Designing a minibinder against universal stress protein Rv2026c/MT2085

Target, from Micrococcaceae: MQNTDAYTVVAGVDGSPQSHEALAWAAEEARIRGGRLVAVTAWELPILTTGGYETVSMDREAFASVAAGLLDSALQTLTRGDVPIQTVVSHGSPAKVIIEAAKDADLVVVGSRGLGGFTGLLLGSVSANLVHHCPCTVVVVRPAR

Starting binder, the initial lead: NGIWPLIELFDDYMDEARRYLRRQRRDERGRYSAEQLDELLRITRRHEREFRREARRARLENEAAQRLVRFYLKFFERVKRMLRRLRAQ

Predicted complex (target, then binder):
């Protein structure tokens, strides 16, 4: 079993075009290095809470299943050759989930404006958290022209 | 795959709804006035209409994408139900 020593690239995937480009870049890097790809999607439920503690939330398992399906869809469009791919679908903020997945990784790859959650600000926030807390090199992939 | 504009629209709604609620003064029991609830309901209905319009335009065929759309539509319905209930109190 040589895969535990393999060069490992983590890619964050949230359904955005930018994250798809990052995923493709990550897969090619893993291929060039003879390594493997870990494709990661983080999810959080939308929650709206009023001051009276009334809360609107949704079924966790249903949304986790949606997140998994979106990750599978992104992978299906990927030209990947023989690169081994692992998927991770985890509850939590994108930064926390990616940092956890990165503990045994050599490289983390994210899009320049991925939504990793549900806002355009998550990439900015993810980038800051990744710089301060990620245990390995982080690459931010910009959109092709 | 046109799911991204729908995700952005939903995030825009959540941001607006949360900002609206943060700006409101509440009574001593932490309750919103009828006018405040009516305004949040109006915000919610406006965003839901825009979301439904975009969902029809996108004509998504991916099953996971269709499930996400249904998930968000259920969320809008639950918010409206909550607001109507609070309004009736």
């Amino acid at each position: 079993m040589q895969n535990t020593d393999a060069y490992t690239v983590v890619a964050g995937v949230d359904g955005s075009p930018q994250s798809h480009e990052a995923l493709a870049w990550a897969a090619e890097e893993a291929r060039i290095r003879g390594g493997r790809l870990v494709a990661v999607t983080a999810w959080e439920l939308p929650i709206l809470t009023t001051g009276g503690y009334e809360t609107v939330s949704m079924d966790r398992e249903a949304f986790a299943s949606v997140a998994a399906g979106l990750l599978d869809s992104a992978l299906q469009t990927l030209t990947r050759g023989d690169v081994p791919i692992q998927t991770v679908v985890s509850h939590g903020s994108p930064a926390k989930v990616i940092i956890e997945a990165a503990k045994d990784a050599d490289l983390v790859v994210v899009g320049s404006r991925g939504l990793g959650g549900f806002t355009g600000l998550l990439l900015g926030s993810v980038s800051a958290n990744l710089v301060h807390h990620c245990p390995c090199t982080v690459v931010v992939v910009r959109p092709a022209r | 795959n046109g799911i991204w504009p729908l995700i952005e629209l939903f995030d825009d709604y959540m941001d607006e709804a949360r900002r609206y609620l943060r700006r409101q003064r509440r009574d001593e029991r932490g309750r919103y006035s009828a006018e405040q609830l009516d305004e949040l309901l109006r915000i919610t209905r406006r965003h839901e209409r825009e979301f439904r319009r975009e969902a029809r335009r996108a004509r998504l065929e991916n099953e996971a994408a269709q499930r996400l759309v249904r998930f968000y539509l259920k969320f809008f319905e639950r918010v409206k139900r909550m607001l109507r209930r609070l309004r009736a109190q």

All structures and binding outcomes here are computed, not measured.

Q: Is the binder substitution pair F75A/V79A predicted to help or harm binding?

A: It harms predicted binding severely. In the binder's third helix, F75 rests against target P46, V56 and M58, and V79 against target L48 and V56. Alanines probably leave this hydrophobic patch unfilled, and the model cannot place the variant reliably.

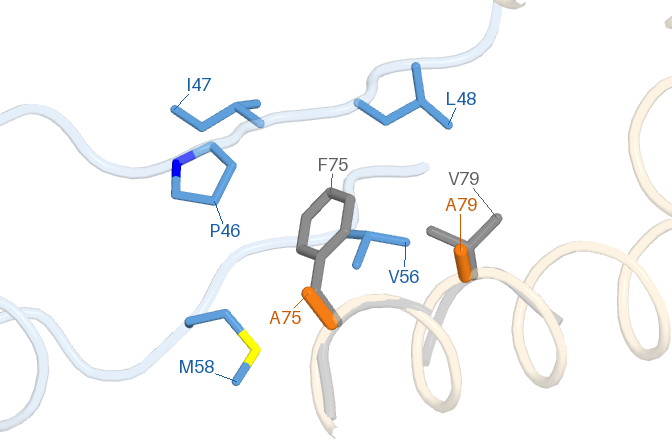
F75A/V79A overlaid on the earlier pose near target P46, L48, V56 and M58, with old side chains gray, new ones orange and target residues blue. Here and below, any dashes link polar atoms that lie close in one sampled model; only those that persist from model to model count as bonds in the text.

Q: Does A17Y/G30Q/R85N weaken the modelled interaction?

A: Yes, it does. Y17, in the binder's first helix, keeps alanine's contact with target L48 and adds a hydrogen bond to target T50. However, N85 loses arginine's salt bridge to target E54, and loop residue Q30 gives up a marginal contact. The lost charge pair is a plausible cause.

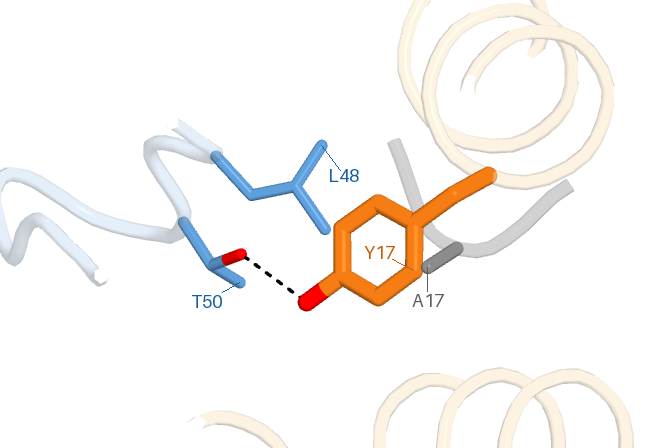
A17Y beside target L48 and T50.

Q: What is the effect of F10M/F71T/R78G on predicted affinity?

A: It decreases. Binder M10 loses target P46, and G78 loses arginine's hydrogen bond to the target S57 backbone. T71 hydrogen-bonds to target D59 and still meets F63, but abandons L45, P46 and M58. The binder shifts, perhaps because the new bond cannot replace the hydrophobic coverage.

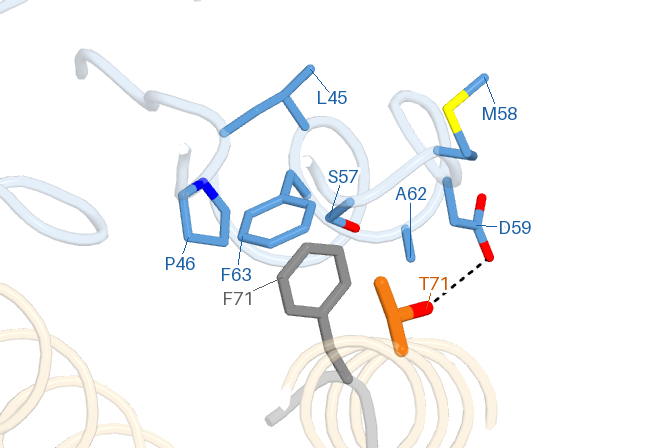
F71T among target L45, P46, M58, D59 and F63.

Q: Is W4Q/D11S/K74R predicted to be better, worse or a tie?

A: Worse. Binder W4 spreads across target D14, G15, S16, P17 and L115, whereas glutamine covers only S16 and P17. S11 loses aspartate's hydrogen bond to the target T119 backbone, while R74 meets target M58 as lysine did. The first helix's reduced footprint may be responsible.

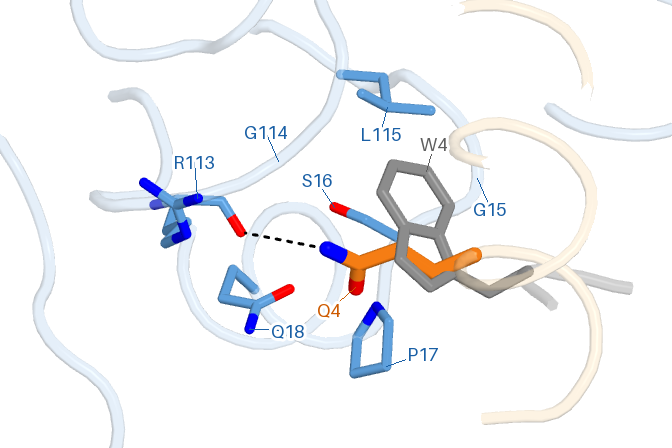
W4Q near target G15, S16, P17 and L115.

Q: Does R18L/G30M/F75Y push expected affinity up or down?

A: Down. Binder L18 trades a hydrogen bond to the target I47 backbone for contact with L48, and M30 finds no lasting partner. Y75 retains target P46 and bonds to the L48 backbone, but leaves V56 and M58 as the binder shifts. Its hydroxyl may suit this nonpolar patch poorly.

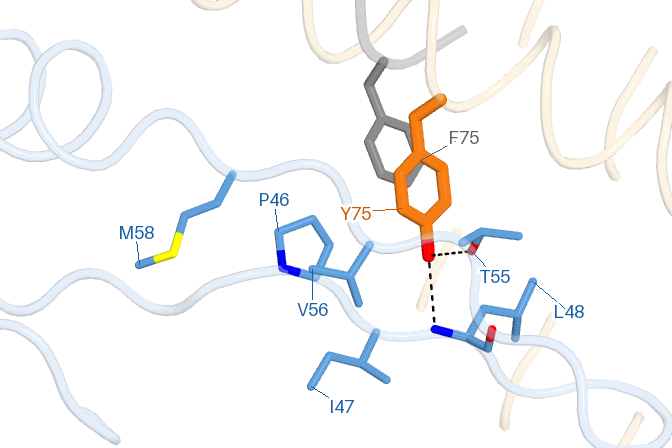
F75Y near target P46, L48, V56 and M58.

Q: Does R18K/F71M/R78E help or harm binding in the model?

A: It helps predicted binding, and this variant becomes the current lead. Binder M71 keeps target M58 and F63, exchanging L45 and P46 for A62. K18 and E78 give up the arginines' hydrogen bonds to the target backbone, with E78 now lying against target V56. Meanwhile, binder F10 and Y72 reach target M58, and F75 reaches S57. Flexible methionine may let these aromatic rings settle closer, though no substitution can be credited individually.

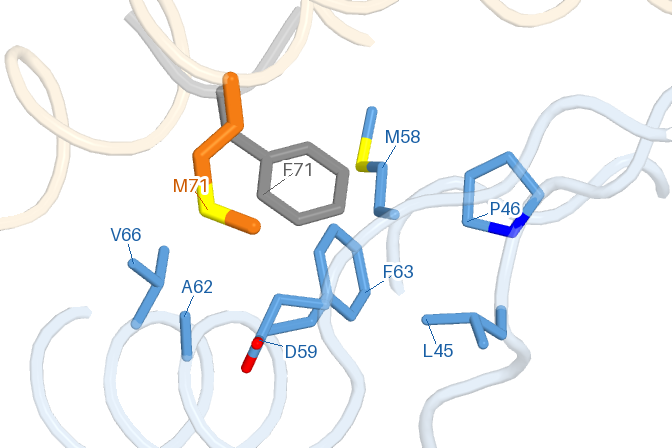
F71M among target L45, P46, M58, A62 and F63.

Q: Is W4H/M14Y predicted to weaken the interaction?

A: No, it is essentially unaffected, and the current lead stays. Binder H4 loses target P17 but still covers D14, G15 and S16, and hydrogen-bonds to D14. Y14 keeps target P46 and I47, swapping contact with L48 for a bond to the I47 backbone. Polar gains may offset lost packing.

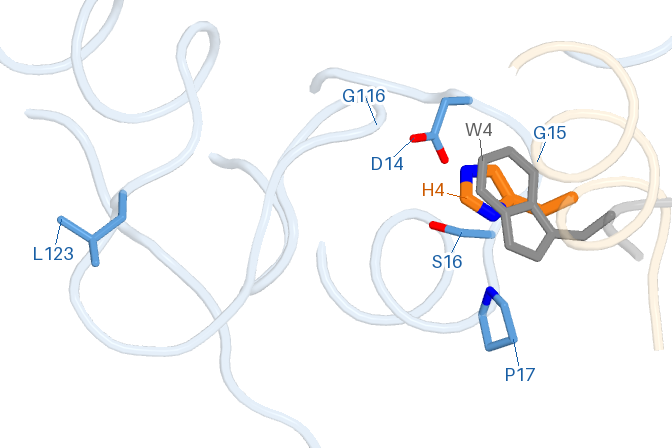
W4H beside target D14, G15, S16 and P17.

Q: How does computed affinity respond to R67Q/F75I/E78F?

A: It falls sharply, and no dependable binding arrangement emerges. In the current lead, binder R67 touches target V66, E78 touches V56, and F75 spans P46, V56, S57 and M58. Isoleucine is hydrophobic but may lack the ring's reach, though the other substitutions could also contribute.

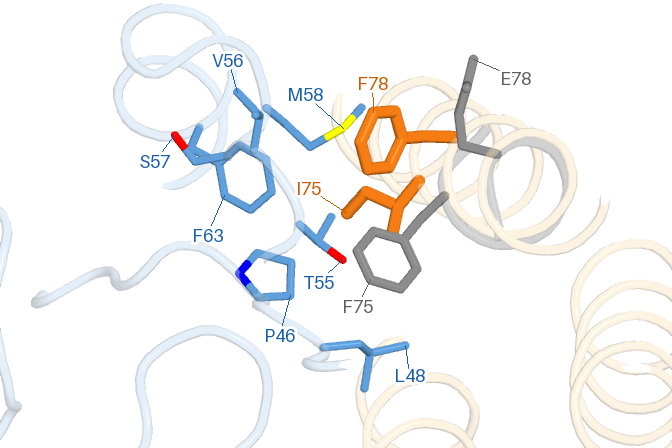
F75I/E78F near target P46, V56, S57 and M58.

Q: Which prediction fits A17S/F75Y: better, worse or tie?

A: Worse, by a wide margin. Binder S17 sits closer against target L48, and Y75 keeps phenylalanine's contacts while hydrogen-bonding to the target L48 and V56 backbones. Binder E78 loses target V56, and L86 loses E54, but the contacts hardly explain so large a drop. Burying hydroxyl groups may cost more than the new bonds return.

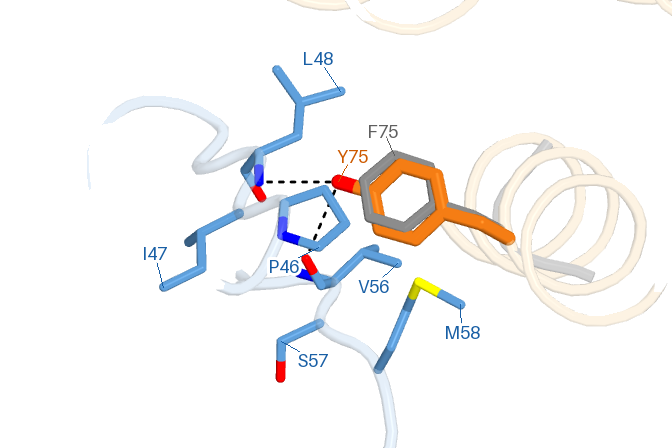
F75Y beside target P46, L48, V56, S57 and M58.

Q: Which way does W4E/M71F move predicted affinity?

A: Far down, with the binder docked differently. Binder E4 touches only target P17, and F71 lands on target G69 and L70, away from methionine's site. The starting binder accommodated F71, so suspicion falls on glutamate, which lacks a flat ring and could be repelled by target D14.

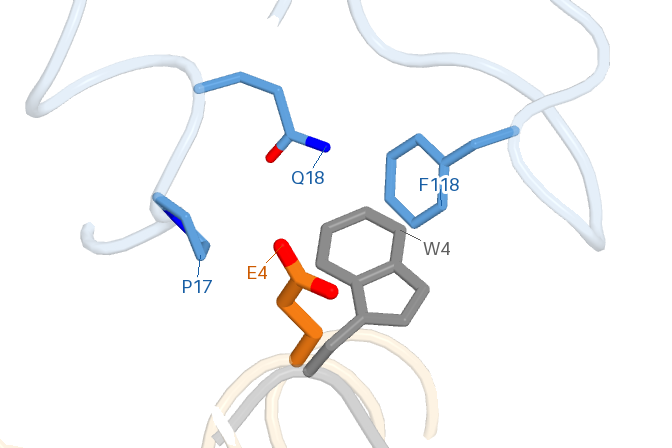
W4E near target P17, Q18 and F118, with the earlier binder overlaid on the variant's pose.

Q: Should A17K/L21R help or harm binding, going by the prediction?

A: It harms predicted binding greatly. Binder K17 leans on target L48, which alanine only grazed, but R21 loses leucine's contact there and just brushes target T49. The binder shifts, pulling W4 off target G15, S16 and P17. Charged side chains probably make poor partners for the greasy L48.

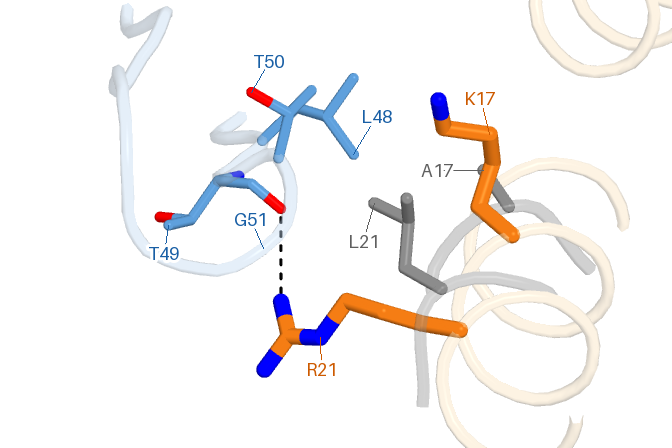
A17K/L21R near target L48, T49 and T50, with the earlier binder overlaid on the variant's pose.

Q: Does Y32K/L68F/M71G weaken the computed interaction?

A: Yes, substantially. In a binder loop, K32 gives up most of tyrosine's contact with target T50 and G51. F68 keeps target F63 and V66 and adds F118, but G71 vacates M58, A62 and F63, and the binder moves. Glycine likely leaves a cavity and may destabilize the third helix.

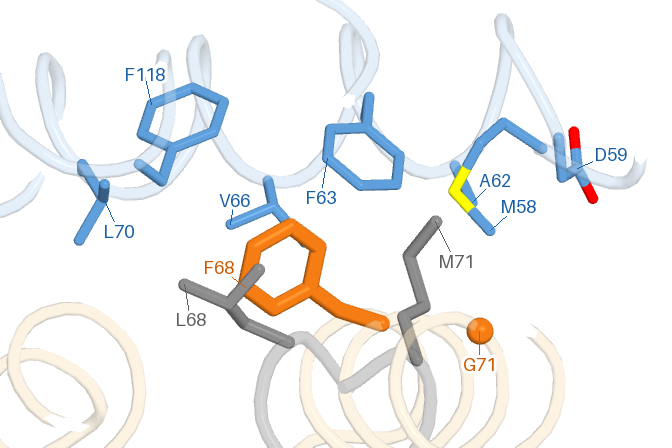
L68F/M71G near target M58, A62, F63, V66 and F118.

Q: What does E8W/R67W do to expected affinity?

A: It decreases greatly. Binder W8 reaches target R113 and F118, where glutamate had no persistent contact. W67 loses arginine's contact with target V66, and binder A64 loses L70. These changes do not clearly account for the size of the drop, but added aromatic bulk brings no net benefit here.

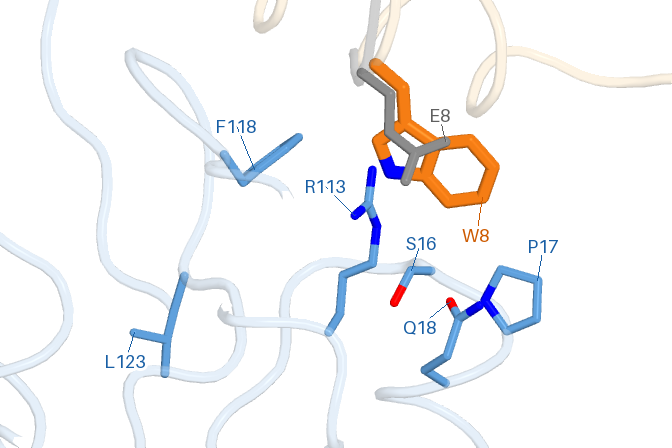
E8W near target R113 and F118.

Q: Does the model rate Y72K/E78P better, worse or tied?

A: Much worse, with no trustworthy placement of the binder. In the current lead, Y72 meets target M58 and E78 meets V56. Lysine brings charge to a hydrophobic contact, while proline may kink the binder's third helix. Either could explain the result.

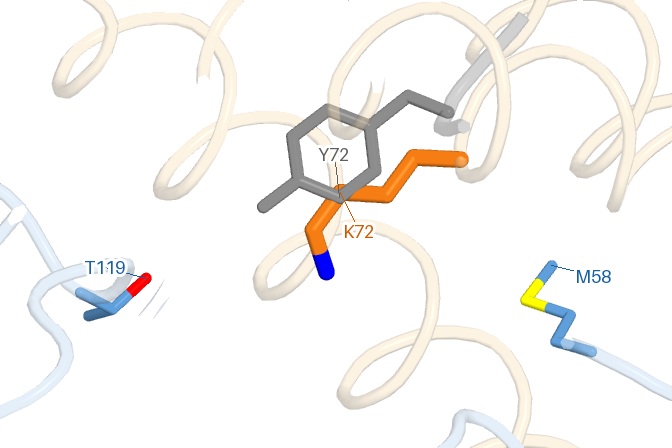
Y72K near target M58 and T119.

Q: Does N62I/L68Y send modelled affinity up or down?

A: Steeply down. In a binder loop, I62 replaces the hydrogen bond to target S73 with nonpolar contact there and at G15. Y68 keeps target F63 and V66, adds W43 and bonds to the E44 backbone. Yet the binder shifts, and W4 leaves target G15, S16 and P17. The larger side chain at 68 may be levering it out of position.

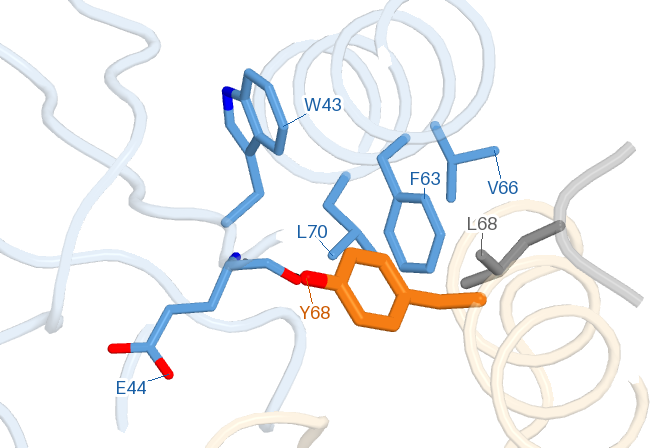
L68Y among target W43, E44, F63 and V66.

Q: Is D11E/N62V expected to help or harm binding?

A: It helps predicted binding, and this variant takes the lead. Binder D11 only skimmed target T119, whereas the longer E11 lies against F118. V62 gives up the hydrogen bond to target S73 and scarcely touches it, so that bond appears dispensable. The F118 contact is a plausible source of the gain, although neither substitution is tested alone.

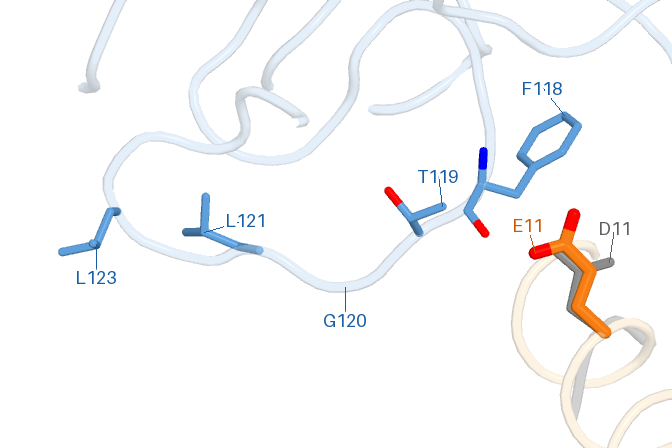
D11E near target F118 and T119.

The best design overall carries D11E/R18K/N62V/F71M/R78E: NGIWPLIELFEDYMDEAKRYLRRQRRDERGRYSAEQLDELLRITRRHEREFRREARRARLEVEAAQRLVRMYLKFFEEVKRMLRRLRAQ

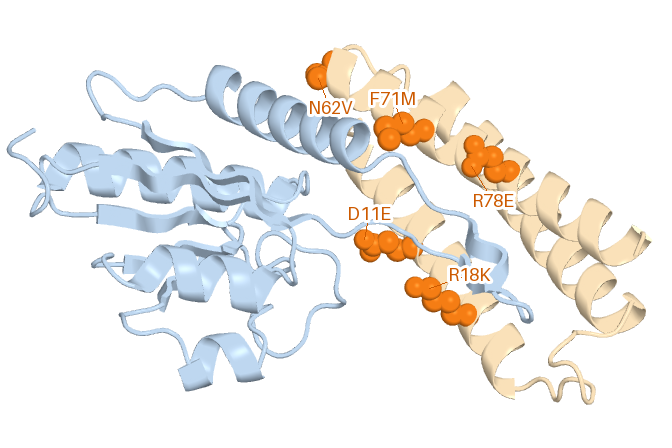
The final complex, with the target pale blue, the binder pale orange and side chains that differ from the start as orange spheres.

The predictions favor hydrophobic coverage of target P46, L48, V56, M58 and F63, although combined substitutions leave individual contributions uncertain. At the centre, they favor binder F75, since every variant replacing it fares worse, supported by M71, V79 and Y72. Binder F10, M14 and L21 extend this coverage from the first helix, and leucine at 68 suits target F63 and V66.

Around the edges, the predictions favor a ring at binder position 4 against target D14, G15 and S16: tryptophan, or histidine when paired with Y14. The best design also places Y32 against target T50 and G51, E11 against F118 and R67 against S65 and V66, and forms salt bridges from binder E8 to target R113 and binder R85 to target E54.

The predictions disfavor very small residues at binder positions 71, 75 and 79, tyrosine at 75, aromatic bulk at 68, positive charge beside target L48 at 17 and 21, and glycine or proline within the third helix. They generally favor preserving the hydrophobic fit over adding hydrogen bonds.